# Hemerythrin and a helical minibinder: reading an interface one mutant at a time

The target is hemerythrin from Desulfovibrio, possibly one domain of it; hemerythrins are oxygen-binding proteins that hold a pair of iron atoms.

Target sequence: MPMLEWNESLSINFTEIDDQHKELITMINVLYDMMISNNNSDQDVLNIISDLHTYILEHFGAEVRIMKKYDYPETPAHINEHKEFIAKVNEVENLCNNGAANTSMEILNYLSTWLVQHINDTDKRLGMFIHSQSAN

The binder is an 85-residue helical minibinder.

Starting design: DKSLSEMVEELINKYAGNKEVFYKYLPDLAYHEEDLDEETMQKLEEIMARIVKIYSKVKDKEEAKKKVKELLEEMLEIVKKAENQ

A model of the two together, with the target as the first chain:
């Protein structure tokens, strides 16, 4: 059973961002599966974390550009949540580098829960705002 | 409220060896780079991706700091040129 499952309740009705959220969920599930494995290599885990950092940069950049395009009034608070997610990913990486895999699992659980809440609340408000502006 | 060049200068002078601070700056950098033309924005994004890769791949912290500082200095020159237009 994967740690996170995509379902349509997570959609913000914005295809580009929904696709990126699906990919983030995939990366978190891969990282989770590796961390529960008896045969995971620390280097393999760090490689996945590196890919996650790169993808987070691209994904949050896309959201920031959208927020700026639509003059979204909650942009500062949304960016602060992005910074919080980045800090959690950094914390996971540091624990893996120090060989604290069990501690990493607890933080990964926090990260996955946080991501779902961010999508369902903060990103949904962005999606609703965008659609209210299009009034089509 | 810091300009893009001020943020890059701070990274160069204080935080070139600190990937956690750099990663926390990424959303703010993305916000300010959106004011720039597409070509300049793409150059900055390529440099930032290279910095992320260095922090992820280079184990020697002094080597990583040196390489990141060189890339941040390149980024600063691009930003200052764009801000003077």

In its predicted pose, helix 2 supplies most of the contacts and helix 3 the rest. Binder Lys19 pairs with target Glu93, Asp28 with Lys83, Asp35 with Lys68, and both Glu33 and Glu45 with Arg65. Between these charges, Tyr23, Leu26, Pro27, Ala30 and Tyr31 lie against target residues including His53, Leu57, Val64, Ile79 and Ile86. Helix 3 adds Met41 against Arg65 and a hydrogen bond from Ser56 to Ser50.

Structures and binding changes alike come from a computational model that scores predicted interfaces, not from measurement. Each mutant is compared with the reference, the best design so far, and replaces it only if it ranks better.

1. How does the starting design respond to p.Glu20Lys/p.Lys24Arg, two substitutions in helix 2? The mutant is disfavored by the calculation, and the reference stays as it is. Glu20 rests on target Asn90 and hydrogen-bonds to Asn94; Lys20 keeps only slight contact with both. Residue 24 sits at the margin before and after, touching Lys83 lightly as arginine. The lost hydrogen bond probably matters, though the two substitutions are not separated.

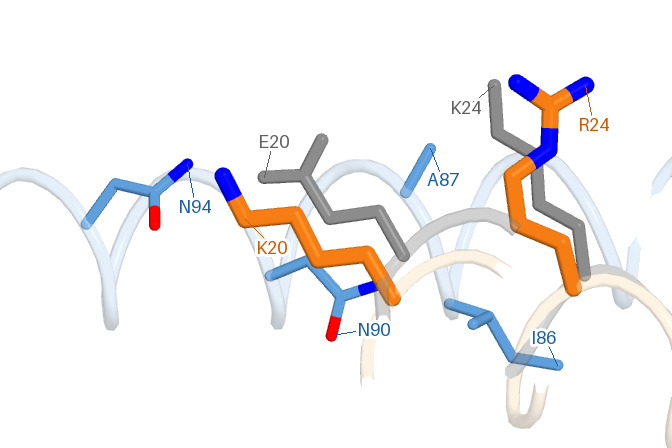
Close-up of p.Glu20Lys/p.Lys24Arg, with the old side chains gray, the new ones orange and target residues Ile86, Ala87, Asn90 and Asn94 blue. Dashes in these pictures mark polar contacts in a single prediction; the description keeps to bonds found in a majority of the models.

2. What if residue 20 becomes a shorter acid while helix 3 changes too, as p.Glu20Asp/p.Val52Ile? This mutant is favored by the calculation and becomes the new reference. Asp20 hydrogen-bonds to both Asn90 and Asn94, where Glu20 bonds only to Asn94. Ile52 lies against Ser50 and His53, while Val52 makes only light contact with Thr54 and Leu57. Lys19 also gains hydrogen bonds to the two asparagines, although Glu45 loses its salt bridge with Arg65. A fuller polar network may explain the gain, but the credit cannot be divided.

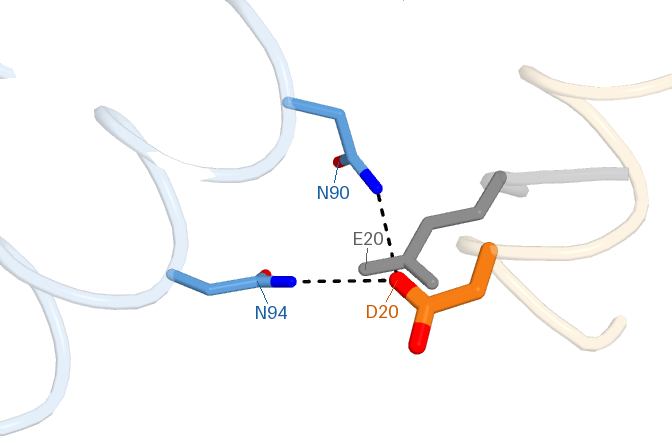
Close-up of p.Glu20Asp beside target residues Asn90 and Asn94.

3. Can two helix 2 acids be altered, one losing its charge and one growing longer, in p.Asp28Ser/p.Asp35Glu? The pair is disfavored by the calculation, so the reference is kept. Asp28 forms a salt bridge with target Lys83, and Asp35 forms one with Lys68; neither Ser28 nor Glu35 holds a steady contact. Serine has no charge to offer Lys83. Glutamate does keep its charge, so its lost contact suggests that side-chain length matters at 35. A new salt bridge from Lys53 to Asp51 does not offset the change.

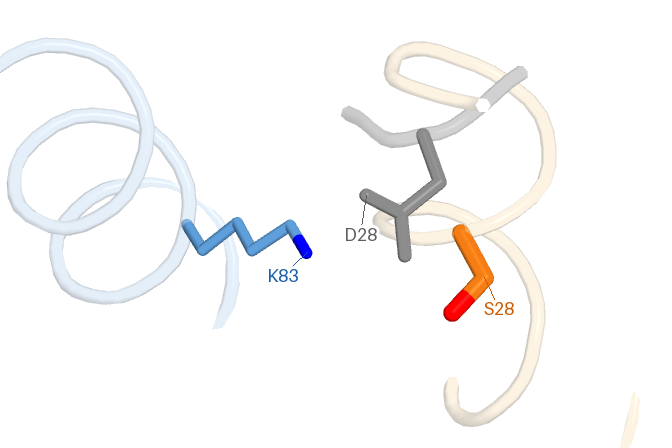
Close-up of p.Asp28Ser beside target residue Lys83.

4. What does p.Pro27Met, a single substitution in helix 2, do? It is favored by the calculation, and the mutant is carried forward as the reference. Pro27 touches target Lys83 and Ile86, whereas Met27 reaches Phe60 and His82 as well. Leu26 next door also gains contact with Ile86. The longer, nonpolar side chain likely covers more of this surface, and here the substitution stands alone, so the predicted gain is its own.

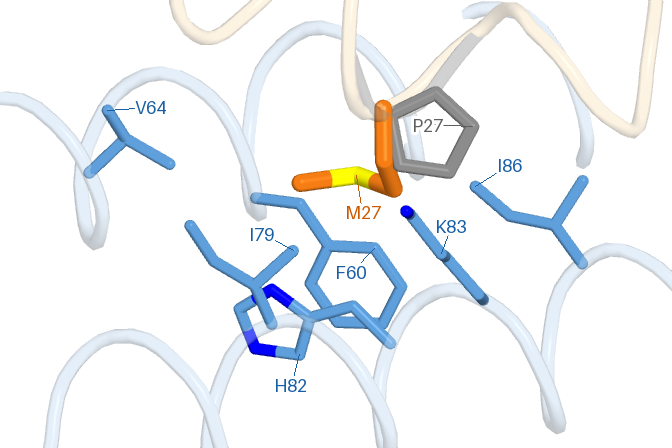
Close-up of p.Pro27Met among target residues Phe60, Val64, Ile79, His82, Lys83 and Ile86.

5. Do neighboring lysines suit the middle of helix 2, as in p.Ala30Lys/p.Tyr31Lys? The calculation strongly disfavors this mutant, and the reference does not move. Ala30 only grazes target Leu57, but Tyr31 lies against Val64, Lys68 and Ile79, and its backbone hydrogen-bonds to Lys68. With both lysines in place, the model finds no dependable placement, so no new contacts can be read. Losing the aromatic ring is a plausible cause, but this pair cannot isolate it.

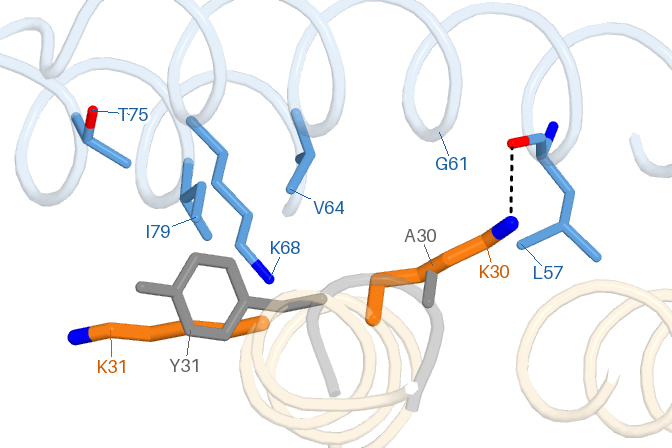
Close-up of p.Ala30Lys/p.Tyr31Lys with target residues Leu57, Gly61, Val64, Lys68, Thr75 and Ile79.

6. How much depends on the side chain of residue 19, tested alone as p.Lys19Ala? The mutant is strongly disfavored by the calculation, leaving the reference unchanged. Lys19 pairs with target Glu93 and hydrogen-bonds to Asn90 and Asn94. Alanine can do neither through its side chain, and the predicted pose is no longer reliable. The loss of a positive charge facing Glu93 probably contributes.

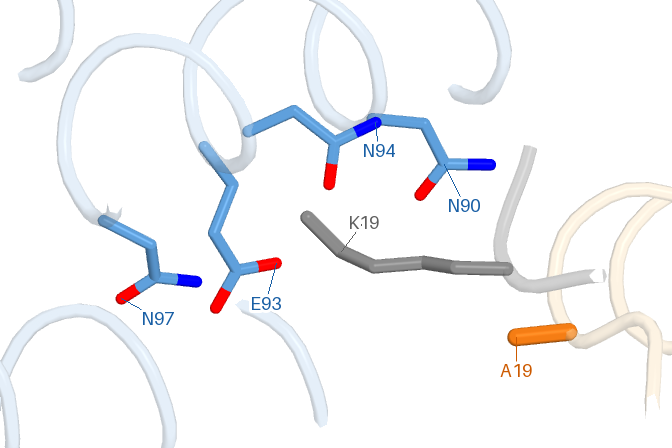
Close-up of p.Lys19Ala beside target residues Asn90, Glu93, Asn94 and Asn97.

7. What follows from p.Ser56Ala/p.Lys57Glu, adjacent substitutions in helix 3? They are favored by the calculation as a pair, and this mutant is the next reference. Yet the contacts scarcely differ: the backbone of residue 56 hydrogen-bonds to target Gln43 before and after, and residue 57 stays in light contact with Gln43 and Asn47. The contacts therefore do not explain the improvement, nor show which substitution brings it.

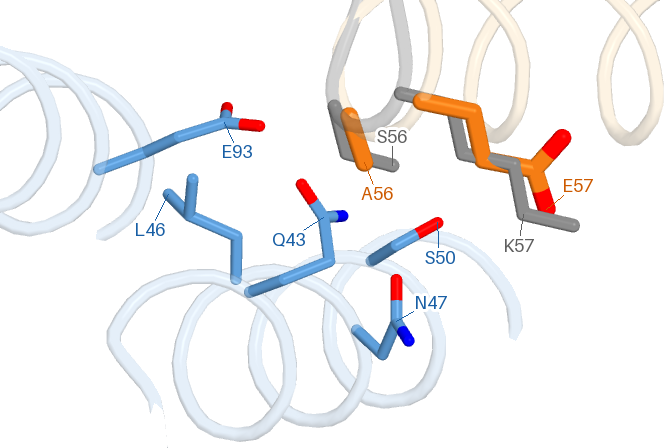
Close-up of p.Ser56Ala/p.Lys57Glu with target residues Gln43, Leu46, Asn47, Ser50 and Glu93.

8. Is there room for an aromatic ring in helix 3, with p.Glu45Phe/p.Met48Lys/p.Lys69Arg? The triple mutant is favored by the calculation and replaces the reference. Glu45 only brushes target Leu57, while Phe45 lies firmly against Leu57 and Glu58. Residue 48 contacts Leu57 as either methionine or lysine, and residue 69, in helix 4, has no steady target contact in either form. Phenylalanine's nonpolar ring beside Leu57 is the likeliest contributor, but the three are not tested apart.

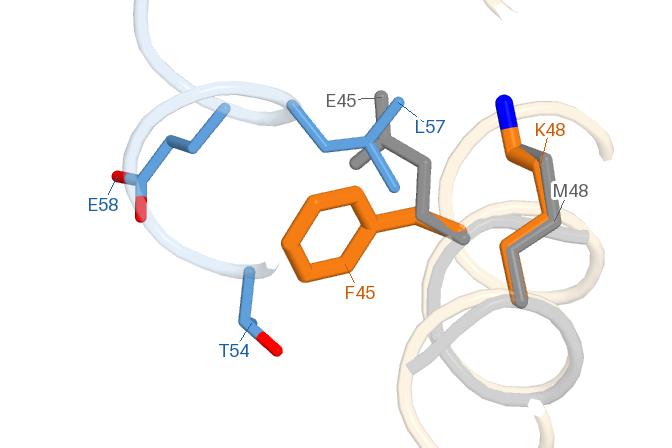
Close-up of p.Glu45Phe/p.Met48Lys beside target residues Thr54, Leu57 and Glu58.

9. Can helix 2 take slightly larger side chains at two positions, p.Asp20Glu/p.Leu26Phe? Together they are strongly disfavored by the calculation, and the reference remains. Asp20 hydrogen-bonds to target Asn90 and Asn94, and Leu26 rests on Leu57 and Ile86. The mutant has no trustworthy pose in which to trace these contacts. The added bulk may fit poorly, but which substitution is responsible stays open.

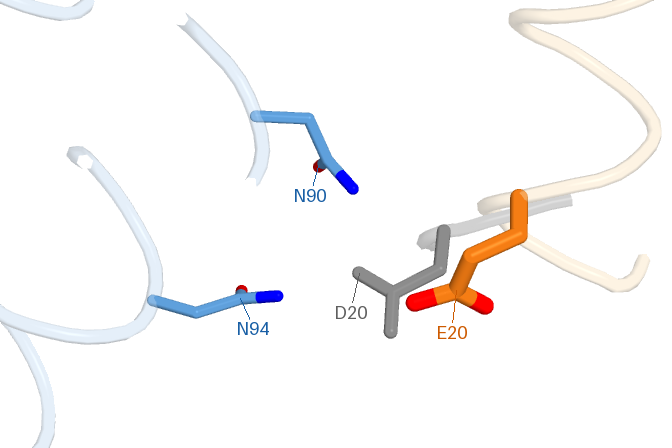
Close-up of p.Asp20Glu beside target residues Asn90 and Asn94.

10. What happens when an acid shortens in helix 2 and a long basic side chain enters helix 3, as p.Glu34Asp/p.Ala56Arg? The calculation strongly disfavors the combination, so the reference stands. There are gains: Asp34 forms a salt bridge with target Lys68, and Arg56 forms one with Asp51 while resting on Ser50. But residue 34 gives up Val64 and Arg65, Asp35 loses its own bridge to Lys68, Lys19 loses its hydrogen bond to Asn90, and Ile52 leaves Ser50. The new charge pairs seemingly cost more than they return.

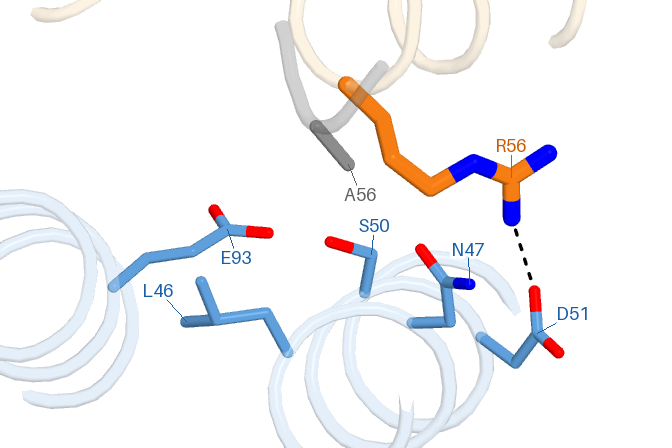
Close-up of p.Ala56Arg with target residues Leu46, Asn47, Ser50, Asp51 and Glu93.

11. Does an acid work at residue 31, in p.Tyr31Glu alone? It is strongly disfavored by the calculation, and the reference is retained. Tyr31 lies against target Lys68 and Ile79, with a backbone hydrogen bond to Lys68; the mutant yields no reliable pose. Glutamate could in principle attract Lys68, so charge alone does not account for the result. Loss of the large aromatic ring fits both this mutant and the earlier lysine one.

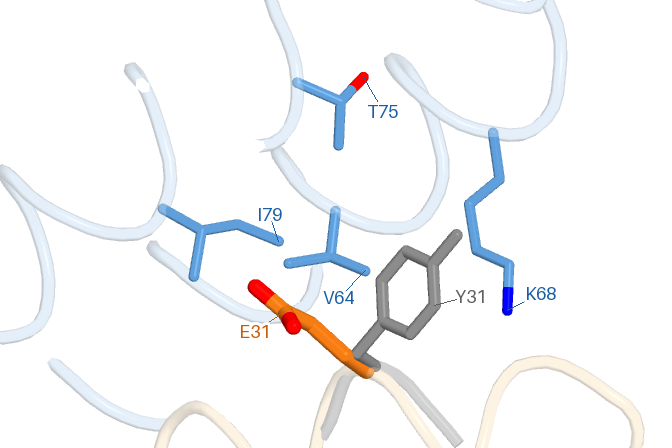
The p.Tyr31Glu variant laid onto the earlier design's pose, with target residues Val64, Lys68, Thr75 and Ile79.

12. How does helix 3 tolerate more polar side chains, p.Ala49Glu/p.Ile52Asn? Poorly, as the pair is strongly disfavored by the calculation and the reference holds. Glu49 gains contact with target Thr54, and Asn52 hydrogen-bonds to Thr54 while keeping His53. Its backbone also bonds to Ser50. Meanwhile, Lys19 loses its hydrogen bonds to Asn90 and Asn94, and Asp20 loses the one to Asn94. Replacing nonpolar isoleucine with a polar side chain may be part of the cost, though Glu49 could share it.

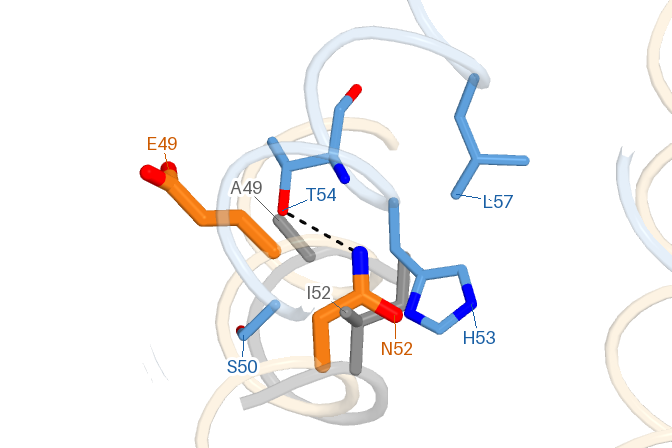
Close-up of p.Ala49Glu/p.Ile52Asn with target residues Ser50, His53, Thr54 and Leu57.

13. What of p.Met27Gln/p.Glu57Trp, one substitution in each contacting helix? The mutant is strongly disfavored by the calculation, and nothing is carried forward. On the spot, both look well placed: Gln27 keeps methionine's target contacts and adds a hydrogen bond to His82, and Trp57 settles on Gln43, Leu46 and Asn47. Elsewhere, Asp20 loses its bond to Asn94, Leu26 leaves Ile86 and Tyr31 leaves Ile79. These losses may outweigh the local gains, but the contacts do not show which substitution causes them.

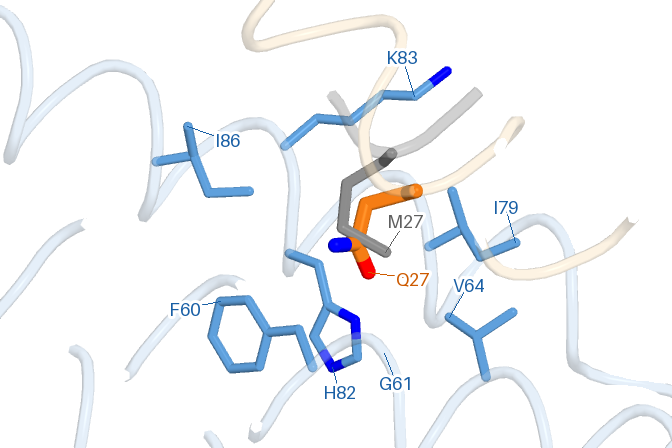
Close-up of p.Met27Gln with target residues Phe60, Gly61, Val64, Ile79, His82, Lys83 and Ile86.

14. Can small, uncharged polar side chains serve at the start of helix 2, in p.Lys19Ser/p.Asp20Asn? This mutant is strongly disfavored by the calculation, and the reference persists. Ser19 and Asn20 each keep a hydrogen bond to target Asn90, but both lose Asn94, and the salt bridge from Lys19 to Glu93 disappears. Serine carries no charge to pair with Glu93, which agrees with the result for alanine at 19. The share due to Asn20 is unknown.

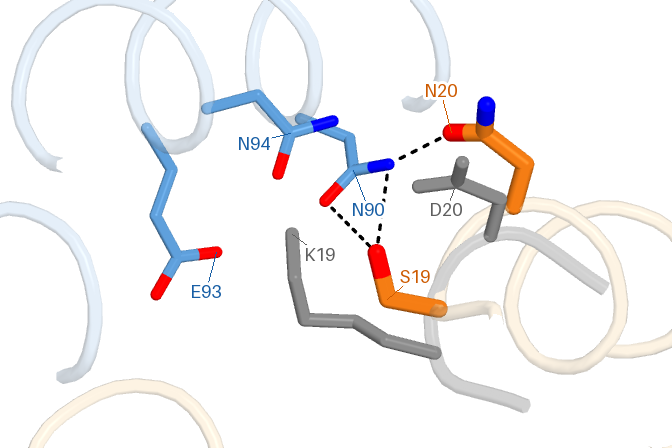
Close-up of p.Lys19Ser/p.Asp20Asn beside target residues Asn90, Glu93 and Asn94.

15. What is the effect of p.Phe45Tyr/p.Tyr55Phe/p.Ala56Asp, three substitutions along helix 3? The calculation strongly disfavors them as a set, and the reference is unaltered. Tyr45 still rests on target Leu57 and Glu58, and residue 55 goes from light contact with Glu93 to none. Asp56 gains a hydrogen bond to Ser50 but lies near Glu93, which has the same charge, and Lys19 and Asp20 lose hydrogen bonds to the asparagines. A side chain larger than alanine may disturb this edge, which would also fit Arg56.

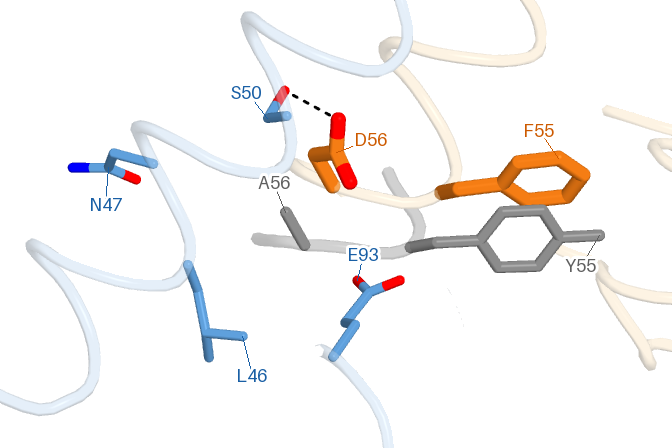
Close-up of p.Tyr55Phe/p.Ala56Asp with target residues Leu46, Asn47, Ser50 and Glu93.

16. Do subtle nonpolar swaps matter, as in p.Leu26Ile/p.Ile52Val? The mutant is disfavored by the calculation, though less heavily than the one before, and the reference stays put. Ile26 still meets target Leu57 and Ile86, and Val52 still meets Ser50 and His53. The visible losses lie nearby: Met27 leaves Ile79 and Lys48 leaves Leu57. Valine is smaller than isoleucine, so slightly looser packing is a reasonable guess.

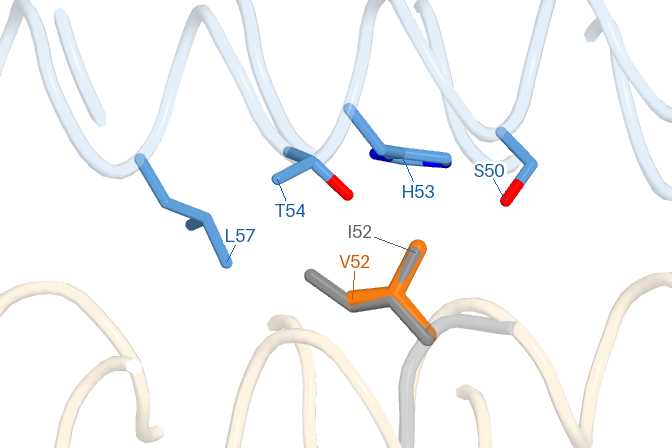
Close-up of p.Ile52Val with target residues Ser50, His53, Thr54 and Leu57.

17. What do larger aromatic side chains do in p.Ala30Tyr/p.Tyr55Trp? The pair is strongly disfavored by the calculation, and the reference is kept. Tyr30 does gain contact with target Gly61 and Val64, where Ala30 only grazes Val64; Trp55 has no steady contact. But the whole pose shifts, and Asp20 loses Asn94, Leu26 loses Ile86 and Glu34 loses Val64. The bulk of Tyr30 may displace its neighbors, though Trp55 is not ruled out.

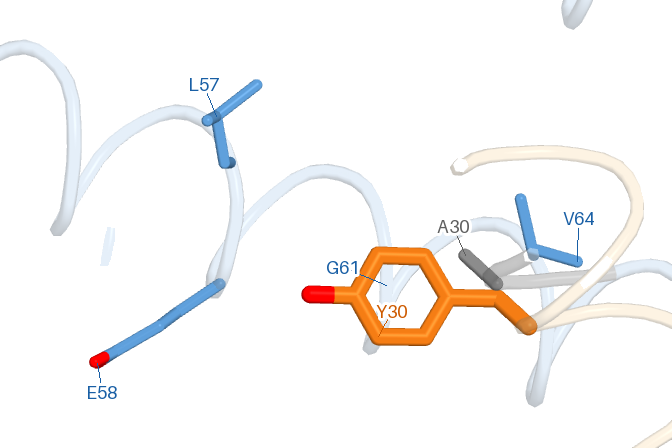
Close-up of p.Ala30Tyr with target residues Leu57, Glu58, Gly61 and Val64.

The overall best is therefore the mutant reached with p.Glu45Phe/p.Met48Lys/p.Lys69Arg, which also carries p.Glu20Asp, p.Pro27Met, p.Val52Ile, p.Ser56Ala and p.Lys57Glu. It is strongly favored by the calculation over the starting design.

Final design: DKSLSEMVEELINKYAGNKDVFYKYLMDLAYHEEDLDEETMQKLFEIKARIIKIYAEVKDKEEAKKKVRELLEEMLEIVKKAENQ

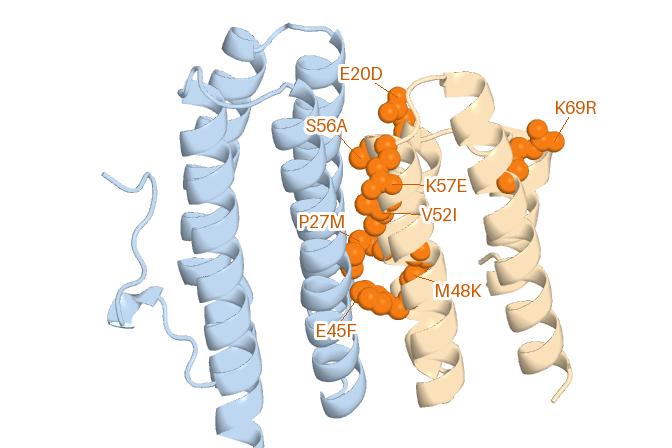
The whole final complex, with the target pale blue, the binder pale orange and the side chains that differ from the start shown as orange spheres.

What does this target want from a binder? The predictions favor a helix 2 that combines charge pairs with nonpolar packing. Residue 19 calls for lysine, facing target Glu93 and the nearby asparagines; alanine fails there alone, and serine fails in a pair. Aspartate looks best at 20, although every test there includes a second substitution. Tyr31 should stay aromatic, since glutamate alone is strongly disfavored. Met27 is a supported nonpolar choice against Phe60, His82 and Ile86, while the case against glutamine is clouded by its partner. Asp28 and Asp35, opposite Lys83 and Lys68, are best kept, with the caution that they are altered only together.

In helix 3, the predictions favor a nonpolar side chain at 52, with isoleucine ahead of valine or asparagine, and an aromatic one at 45 beside Leu57, both judged from combined substitutions. Small alanines at 30 and 56 appear safest, since the larger replacements tried all fare badly, though always in company. Above all, a new local contact is no guarantee: several disfavored mutants gain one while losing the hydrogen bonds of Lys19 and Asp20 to Asn90 and Asn94, a network worth protecting.